The target was a DUF6265 domain-containing protein from Pseudomonadota: MGLAGWIIAMALQAGALPSLPAPPSLPCWIEGRWVSEEAEGKWTEENWTGCRAQTMLGTGRGGRADAVTSYEFMRIARNENGDLMFYGSPFGNPAAAFRAVRAGPAEVVFVNPNHTYPQRIRYWMEDGMLLAEASMIDGSKPQAWRYKRVAVK

The starting binder was a nanobody, numbered sequentially along its chain: EVQLLESGGGEVQPGGSLRLSCAASGFISSSDTMSWYRQAPGKQREWVSTILFVDFTYYAESVKGRFTISRDNAKNTLYLQMSSLRAEDTAVYYCAKRVLLRKGGTIRVEFYWGQGTLVTVKP

This is the structural model for those sequences.
């Protein structure tokens, strides 16, 4: 076993280490203008850009009839370590950061177990509808929305 | 309907260990949230631990470092490994599963609970 054989054996042994999971993909399927069904005059919307430069920008707003009662600026991007993150800035306040723990072709889950509320944010697709949920880490105190995609006019 | 059945409770000395199991009689999706709660006599039920999927675990501060939650999807079973038990860990321990249900375009959250298993840590 010459020097080359020793190097090959070291490389093969190093290559036998468990591989890291692939980094989660950006949830580009969230792109669009999304409007909830109205209930008792209440409405909620989310608007998301597509994926560009590993970033999606979003806005959320809620209202009653002709009045906007809440708004939020959002982005989905990677931090310096490559983690997929959701940043939410309700009313433009400093952003709360949530790390993705699941990202698939029709579902993404972000968590921050140290945040007061929410601690968990989930987006997923069913039947062409975008669903969103905010909750505590155990799924308690849920708020959920079901959105239809609408054309941008 | 999902049914949850806890087992593994009993009496133990301080510093001892127990492993609780929660067998589910229905399908458990990897996206379901599974948790342990406990209720000591005369107190409100309190959260103990949650597992998301199979890898992401979260603990109440009072049990962190002493309790380990895990699940075995092939057996539809949730576990709580308890160690370094203390008198204040005495409680009925409940397994819970949180699911989202769709009903006519409305999203509803439901919790399913087991009947509990008693853990007694002797003074």
């Amino acid at each position: 076993m010459g020097l080359a054989g020793w190097i090959i054996a070291m490389a093969l042994q190093a290559g036998a280490l468990p591989s890291l999971p692939a980094p989660p993909s950006l949830p580009c399927w969230i792109e669009g203008r999304w409007v909830s069904e109205e209930a008792e005059g209440k409405w909620t919307e989310e608007n998301w850009t597509g994926c560009r430069a590993q970033t999606m920008l979003g806005t959320g707003r809620g209202g009653r009839a002709d009045a906007v009662t809440s708004y939020e600026f959002m982005r989905i991007a990677r931090n310096e370590n490559g983690d997929l993150m959701f940043y939410g800035s309700p009313f433009g306040n400093p952003a709360a950061a949530f790390r993705a723990v699941r990202a698939g072709p029709a579902e993404v889950v972000f968590v921050n177990p140290n945040h007061t509320y929410p601690q968990r944010i989930r987006y997923w697709m069913e039947d062409g509808m975008l669903l969103a949920e905010a909750s505590m880490i155990d799924g308690s105190k849920p708020q959920a929305w079901r959105y239809k995609r609408v054309a941008v006019k | 309907e999902v049914q949850l059945l806890e087992s593994g409770g009993g009496e133990v000395q301080p510093g001892g260990s127990l492993r609780l199991s929660c067998a589910a009689s229905g399908f458990i999706s990897s996206s379901d949230t599974m948790s342990w709660y406990r209720q000591a006599p005369g107190k409100q039920r309190e959260w103990v631990s949650t597992i998301l999927f199979v890898d992401f675990t979260y603990y109440a501060e009072s049990v962190k470092g002493r309790f380990t939650i895990s699940r075995d999807n092939a057996k539809n079973t949730l576990y709580l490994q308890m160690s370094s038990l203390r008198a204040e860990d005495t409680a009925v321990y409940y397994c819970a599963k949180r699911v989202l249900l769709r009903k006519g375009g409305t999203i509803r959250v439901e919790f399913y609970w087991g009947q509990g298993t008693l853990v007694t840590v002797k003074p």

All structures and outcomes here were predicted by computation, and none was measured.

The first variant combined F56V, L100V and R102T. In the starting parent, binder Phe56 lay against target Val101, Leu100 touched target Trp124 and Glu133, and Arg102 formed a salt bridge with target Glu126. Predicted affinity was far lower, and the parent stayed. No reliable complex emerged, so the loss could not be traced to one edit.

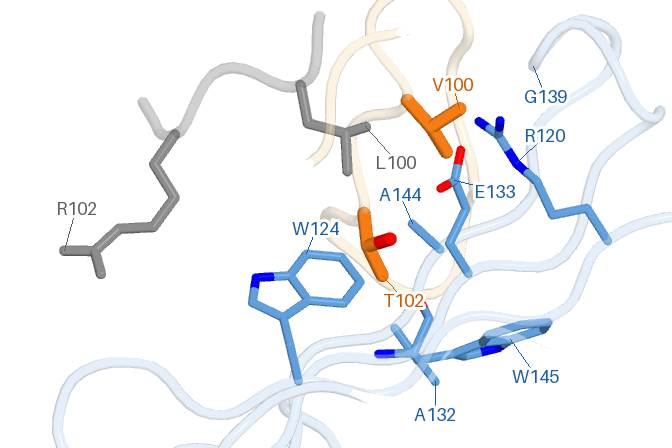
L100V and R102T are overlaid on the parent's pose near target Trp124 and Glu133, with old side chains gray, new ones orange and target residues blue. The close-ups each come from a single predicted structure, whose polar contacts are dashed; the description keeps to bonds found in a majority of the models.

L52V and R98Q changed two binder residues near target Arg120. Leu52 rested against it, while Arg98, despite the neighboring like charge, paired with target Glu133 and hydrogen-bonded to the Gly139 backbone. Versus the parent, this variant was predicted to be much the weaker binder and was discarded. It had no dependable placement, perhaps because neutral glutamine could not replace the salt bridge or valine lacked leucine's reach.

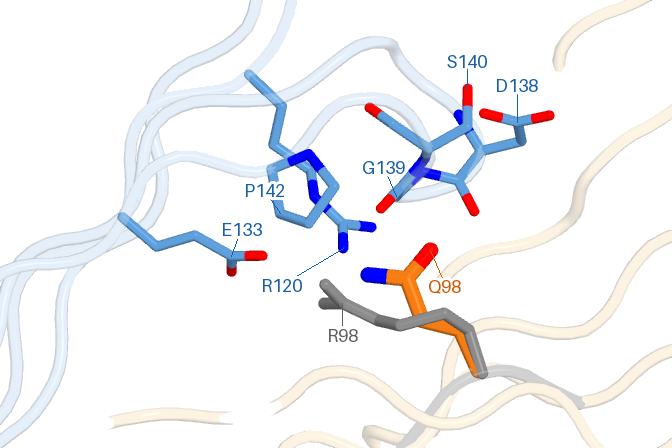
R98Q is overlaid on the parent's pose beside target Arg120, Glu133 and Gly139.

S31D was tried with F56V and R102T. Binder Ser31 had grazed target Glu107, while the other two positions met target Val101 and Glu126. This variant was a keeper, predicted to bind far better, and became the parent.

Binder Asp31 formed salt bridges with target Arg102 and Arg122, although it sat near the like charge of Glu107. Val56 still touched target Val101, Thr102 hydrogen-bonded to target Glu126 and lay against Leu131, and binder Ile107 gained target Trp145. The contrast with the first variant suggested that adding Asp31, keeping Leu100, or both made the difference.

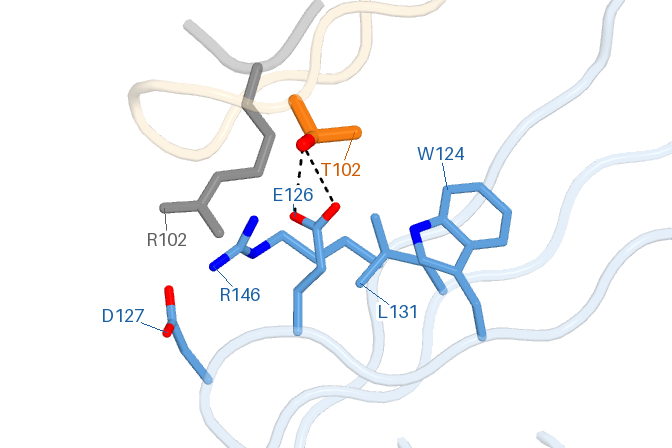
R102T is shown with target Trp124, Glu126 and Leu131.

I28T, K103S and T106K altered binder loop residues that had no lasting contact with the target. Modelled engagement intensified, and all three edits passed into the parent. The new side chains made no persistent contact either, leaving the gain unexplained.

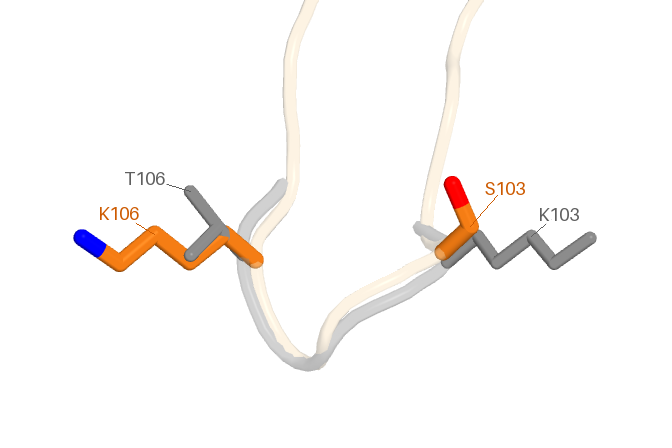
T106K and K103S are shown with no target residue close enough to draw.

F53L, G105P and F111I came next. Binder Phe53 had covered target Val101, Arg102 and Val109, Gly105 had brushed target Arg146, and Phe111 had rested on target Gly139 and Ser140. Relative to the parent, the edits made a far poorer predicted binder and were dropped.

Leu53 retained only target Arg102, and Ile111 lost steady contact. Binder Pro105 and Thr102 gained backbone hydrogen bonds to target Arg146, which binder Ile107 also touched, but these apparently could not repay the loss of two broad aromatic surfaces.

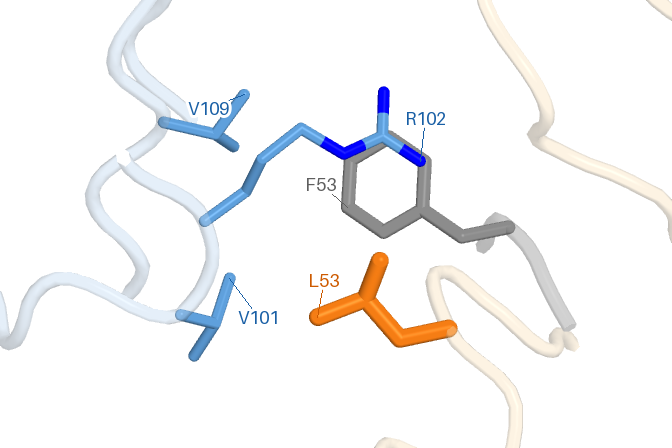
F53L is shown with target Val101, Arg102 and Val109.

Y58F, L100V and F111D changed binder residues that touched, respectively, target Pro113 and Ile137, Trp124, and Gly139 and Ser140. The variant was computed to be strongly affinity-lowering and was set aside. Its position on the target was uncertain. A shorter side chain at 100 may have cost packing, and aspartate at 111 would have been costly to shield from water.

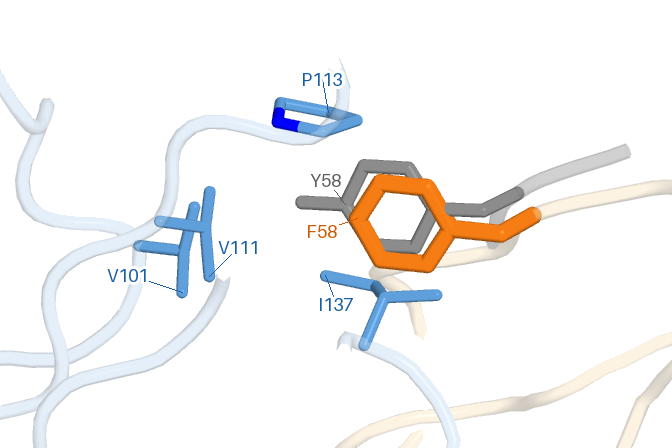
Y58F is shown with target Val111, Pro113 and Ile137.

L52R and F53N replaced the binder leucine beside target Arg120 and the phenylalanine across target Val101, Arg102 and Val109. Expected affinity was far below that of the parent, which was retained. No trustworthy complex was obtained. Repulsion between the new arginine and target Arg120 was one plausible cause, and loss of the nonpolar ring was another.

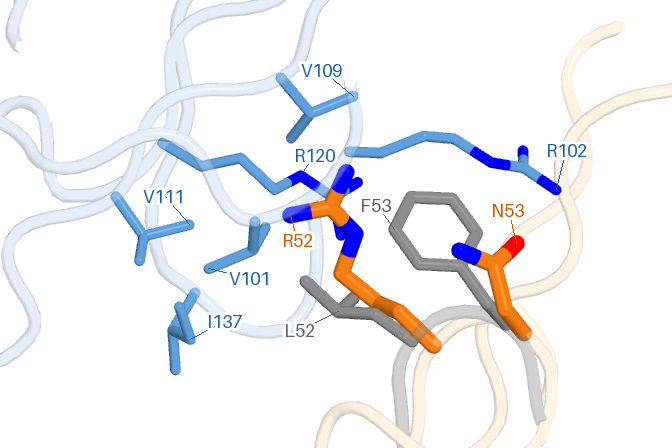
L52R and F53N are overlaid on the parent's pose near target Val101, Arg102, Val109 and Arg120.

V56F and S103R changed binder Val56, which touched target Val101, and Ser103, which had no regular partner. This variant was predicted to bind much more weakly than the parent and was not kept. It could not be placed reliably. The cause was unclear, since the starting design had accommodated both Phe56 and a positive residue at 103.

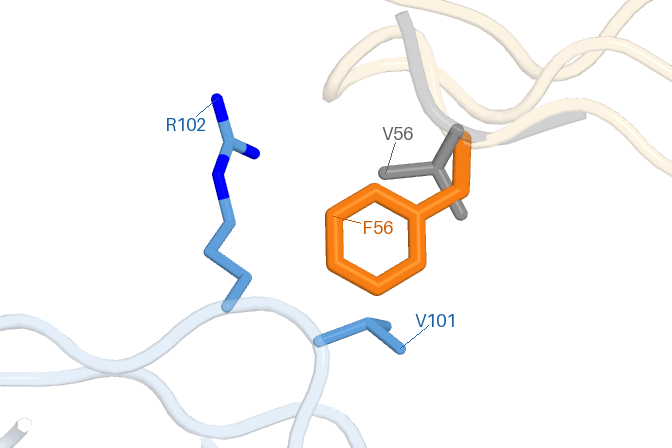
V56F is overlaid on the parent's pose beside target Val101 and Arg102.

F53N and F111L exchanged the binder rings lying on the target's Val101, Arg102 and Val109 patch and on its Gly139 and Ser140 loop. The variant was one to drop, with far worse predicted binding. No clear arrangement emerged, but the result echoed the earlier replacement of both rings and suggested that at least one mattered.

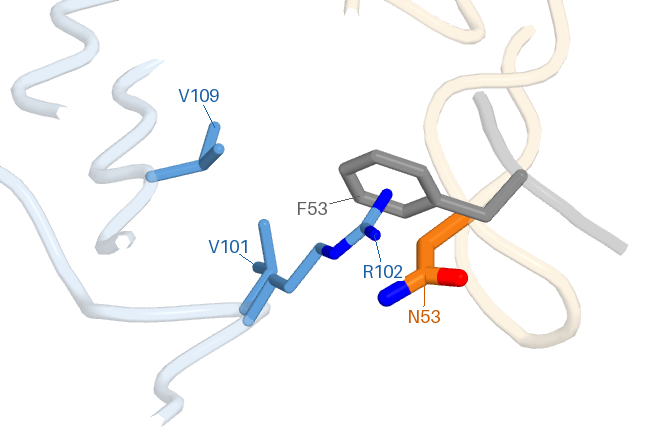
F53N is shown with target Val101, Arg102 and Val109.

T50K and F53Y altered binder Thr50, which sat against target Asp138, and Phe53 on its valine and arginine patch. Modelled engagement faded sharply, so the parent stood. The binding geometry was unresolved. Lysine may have been too long to fit despite its complementary charge, or the tyrosine hydroxyl may have suited the patch poorly.

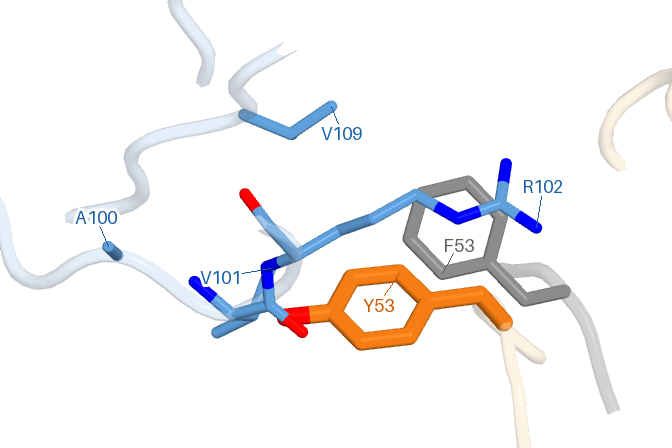
F53Y is overlaid on the parent's pose near target Val101, Arg102 and Val109.

S35G, R98Q and L100Q followed. Binder Ser35 had skimmed target Asp138, Arg98 had paired with target Glu133, and Leu100 had leaned on target Trp124. These edits made a much poorer predicted binder than the parent and were rejected. No credible complex was found. The glutamines may have sacrificed both a salt bridge and a hydrophobic contact, though the glycine's share was unknown.

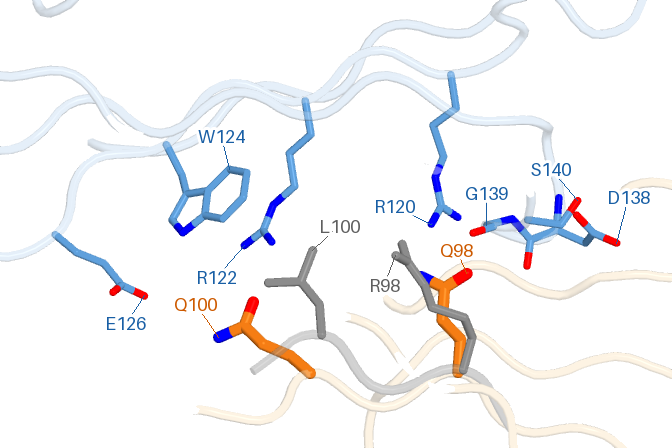
R98Q and L100Q are overlaid on the parent's pose near target Arg120, Trp124 and Gly139.

D32P and V54E changed binder residues in CDR1 and CDR2, neither in sustained contact with the target. The variant was computed to be affinity-enhancing and became the parent. Neither new residue engaged the target steadily, but binder Tyr58 gained contact with target Val111. The benefit may have been indirect, for example through proline restricting the shape of its loop.

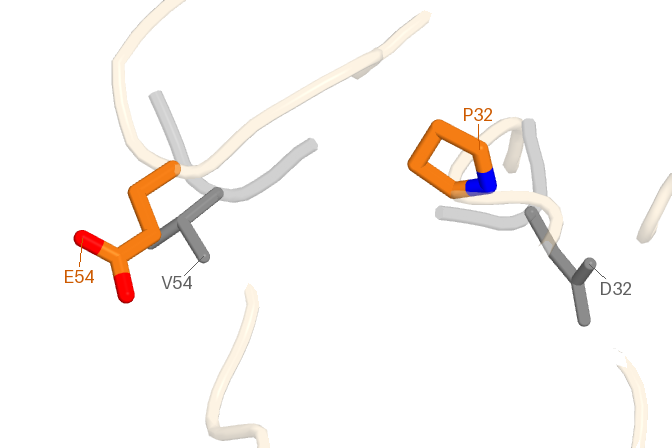
D32P and V54E are shown with no target residue close enough to draw.

L100V and T102H replaced the binder leucine on target Trp124 and the threonine that hydrogen-bonded to target Glu126 and touched Leu131. Predicted affinity was far lower, and the parent remained. Val100 had no stable contact, His102 only grazed target Glu126, and binder Ile107 lost target Trp145. Valine was probably too short, consistent with both earlier L100V variants, while histidine seemed unable to copy threonine's geometry.

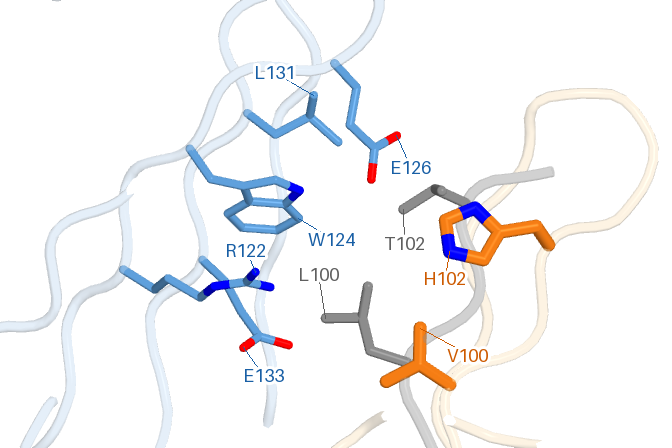
T102H and L100V are shown with target Trp124, Glu126 and Leu131.

T50A and Y58F each removed a binder hydroxyl. Thr50 had touched target Asp138, and Tyr58 had spanned target Val111, Pro113 and Ile137. Versus the parent, this was expected to be much the weaker binder, and it was discarded.

Phe58 kept the ring's contacts, but Ala50 scarcely reached target Ile137 and Asp138. Binder Trp47, Leu52 and Phe111 lost their respective contacts with target Asp138, Arg120 and Gly139. A new salt bridge from binder Asp31 to target Arg120 and a hydrogen bond from binder Ser35 to target Asp138 did not compensate. Such scattered changes suggested that the interface had shifted.

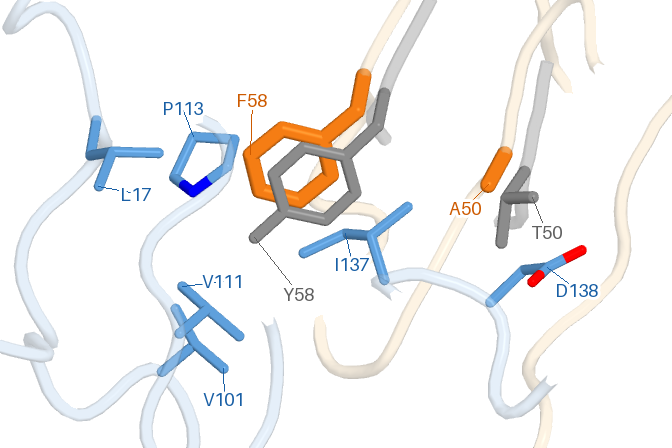
Y58F and T50A are shown with target Val111, Pro113, Ile137 and Asp138.

V56F, L100H and G105E changed binder residues that met target Val101, Trp124 and, faintly, Arg146. Modelled engagement faded greatly, and the edits were not adopted. Phe56 and His100 kept those partners, but Glu105 lay near target Glu37. Binder Tyr58, Thr102 and Ile107 lost contact with target Val111, Leu131 and Trp145, respectively. Charge repulsion or the bulkier rings may have loosened the fit.

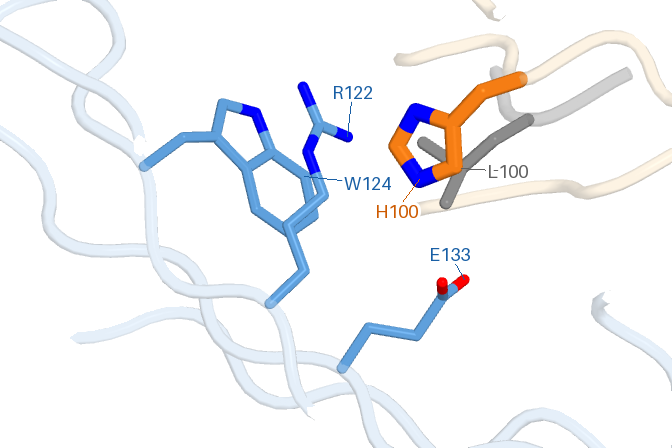
L100H is shown with target Arg122, Trp124 and Glu133.

The best design was the parent established by D32P and V54E, which also carried I28T, S31D, F56V, R102T, K103S and T106K. It was predicted to bind far better than the start, with a confidently modelled interface.

Its sequence was: EVQLLESGGGEVQPGGSLRLSCAASGFTSSDPTMSWYRQAPGKQREWVSTILFEDVTYYAESVKGRFTISRDNAKNTLYLQMSSLRAEDTAVYYCAKRVLLTSGGKIRVEFYWGQGTLVTVKP

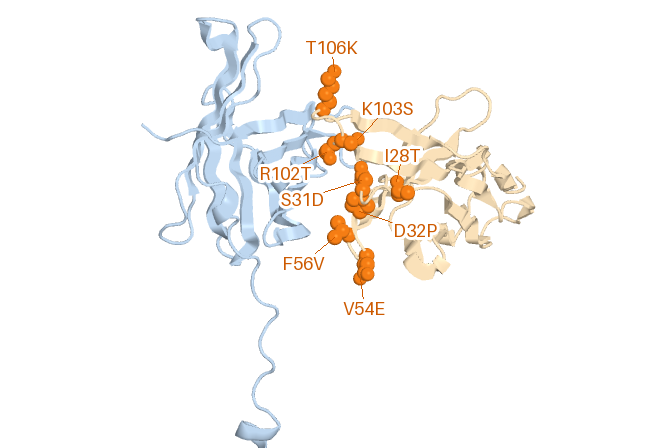
The whole final complex is shown with the target pale blue, the binder pale orange and side chains that differ from the start as orange spheres.

The predictions favored a binder that enclosed target Ile137 and Asp138 with Thr33, Tyr37, Trp47, Thr50 and Tyr58. Along the target's strands they favored nonpolar side chains of suitable reach: Leu52 on target Arg120, Phe53 on target Arg102 and Val109, compact Val56 on target Val101, Leu100 on target Trp124, and Ile107 on target Leu131, Ala144 and Trp145. Aromatic Phe111 covered target Gly139 and Ser140.

The preferred polar residues were Arg98, paired with target Glu133, and Thr102, hydrogen-bonded to target Glu126. Binder Asp31 accompanied the largest gain, although its salt bridges were not among the final contacts. The predictions disfavored variants that shortened or made polar the binder's Leu52 or Leu100, neutralized Arg98, restored Phe56, or replaced Thr50, Phe53, Tyr58 or Phe111. Because edits always came in groups, each single-position preference remained an inference.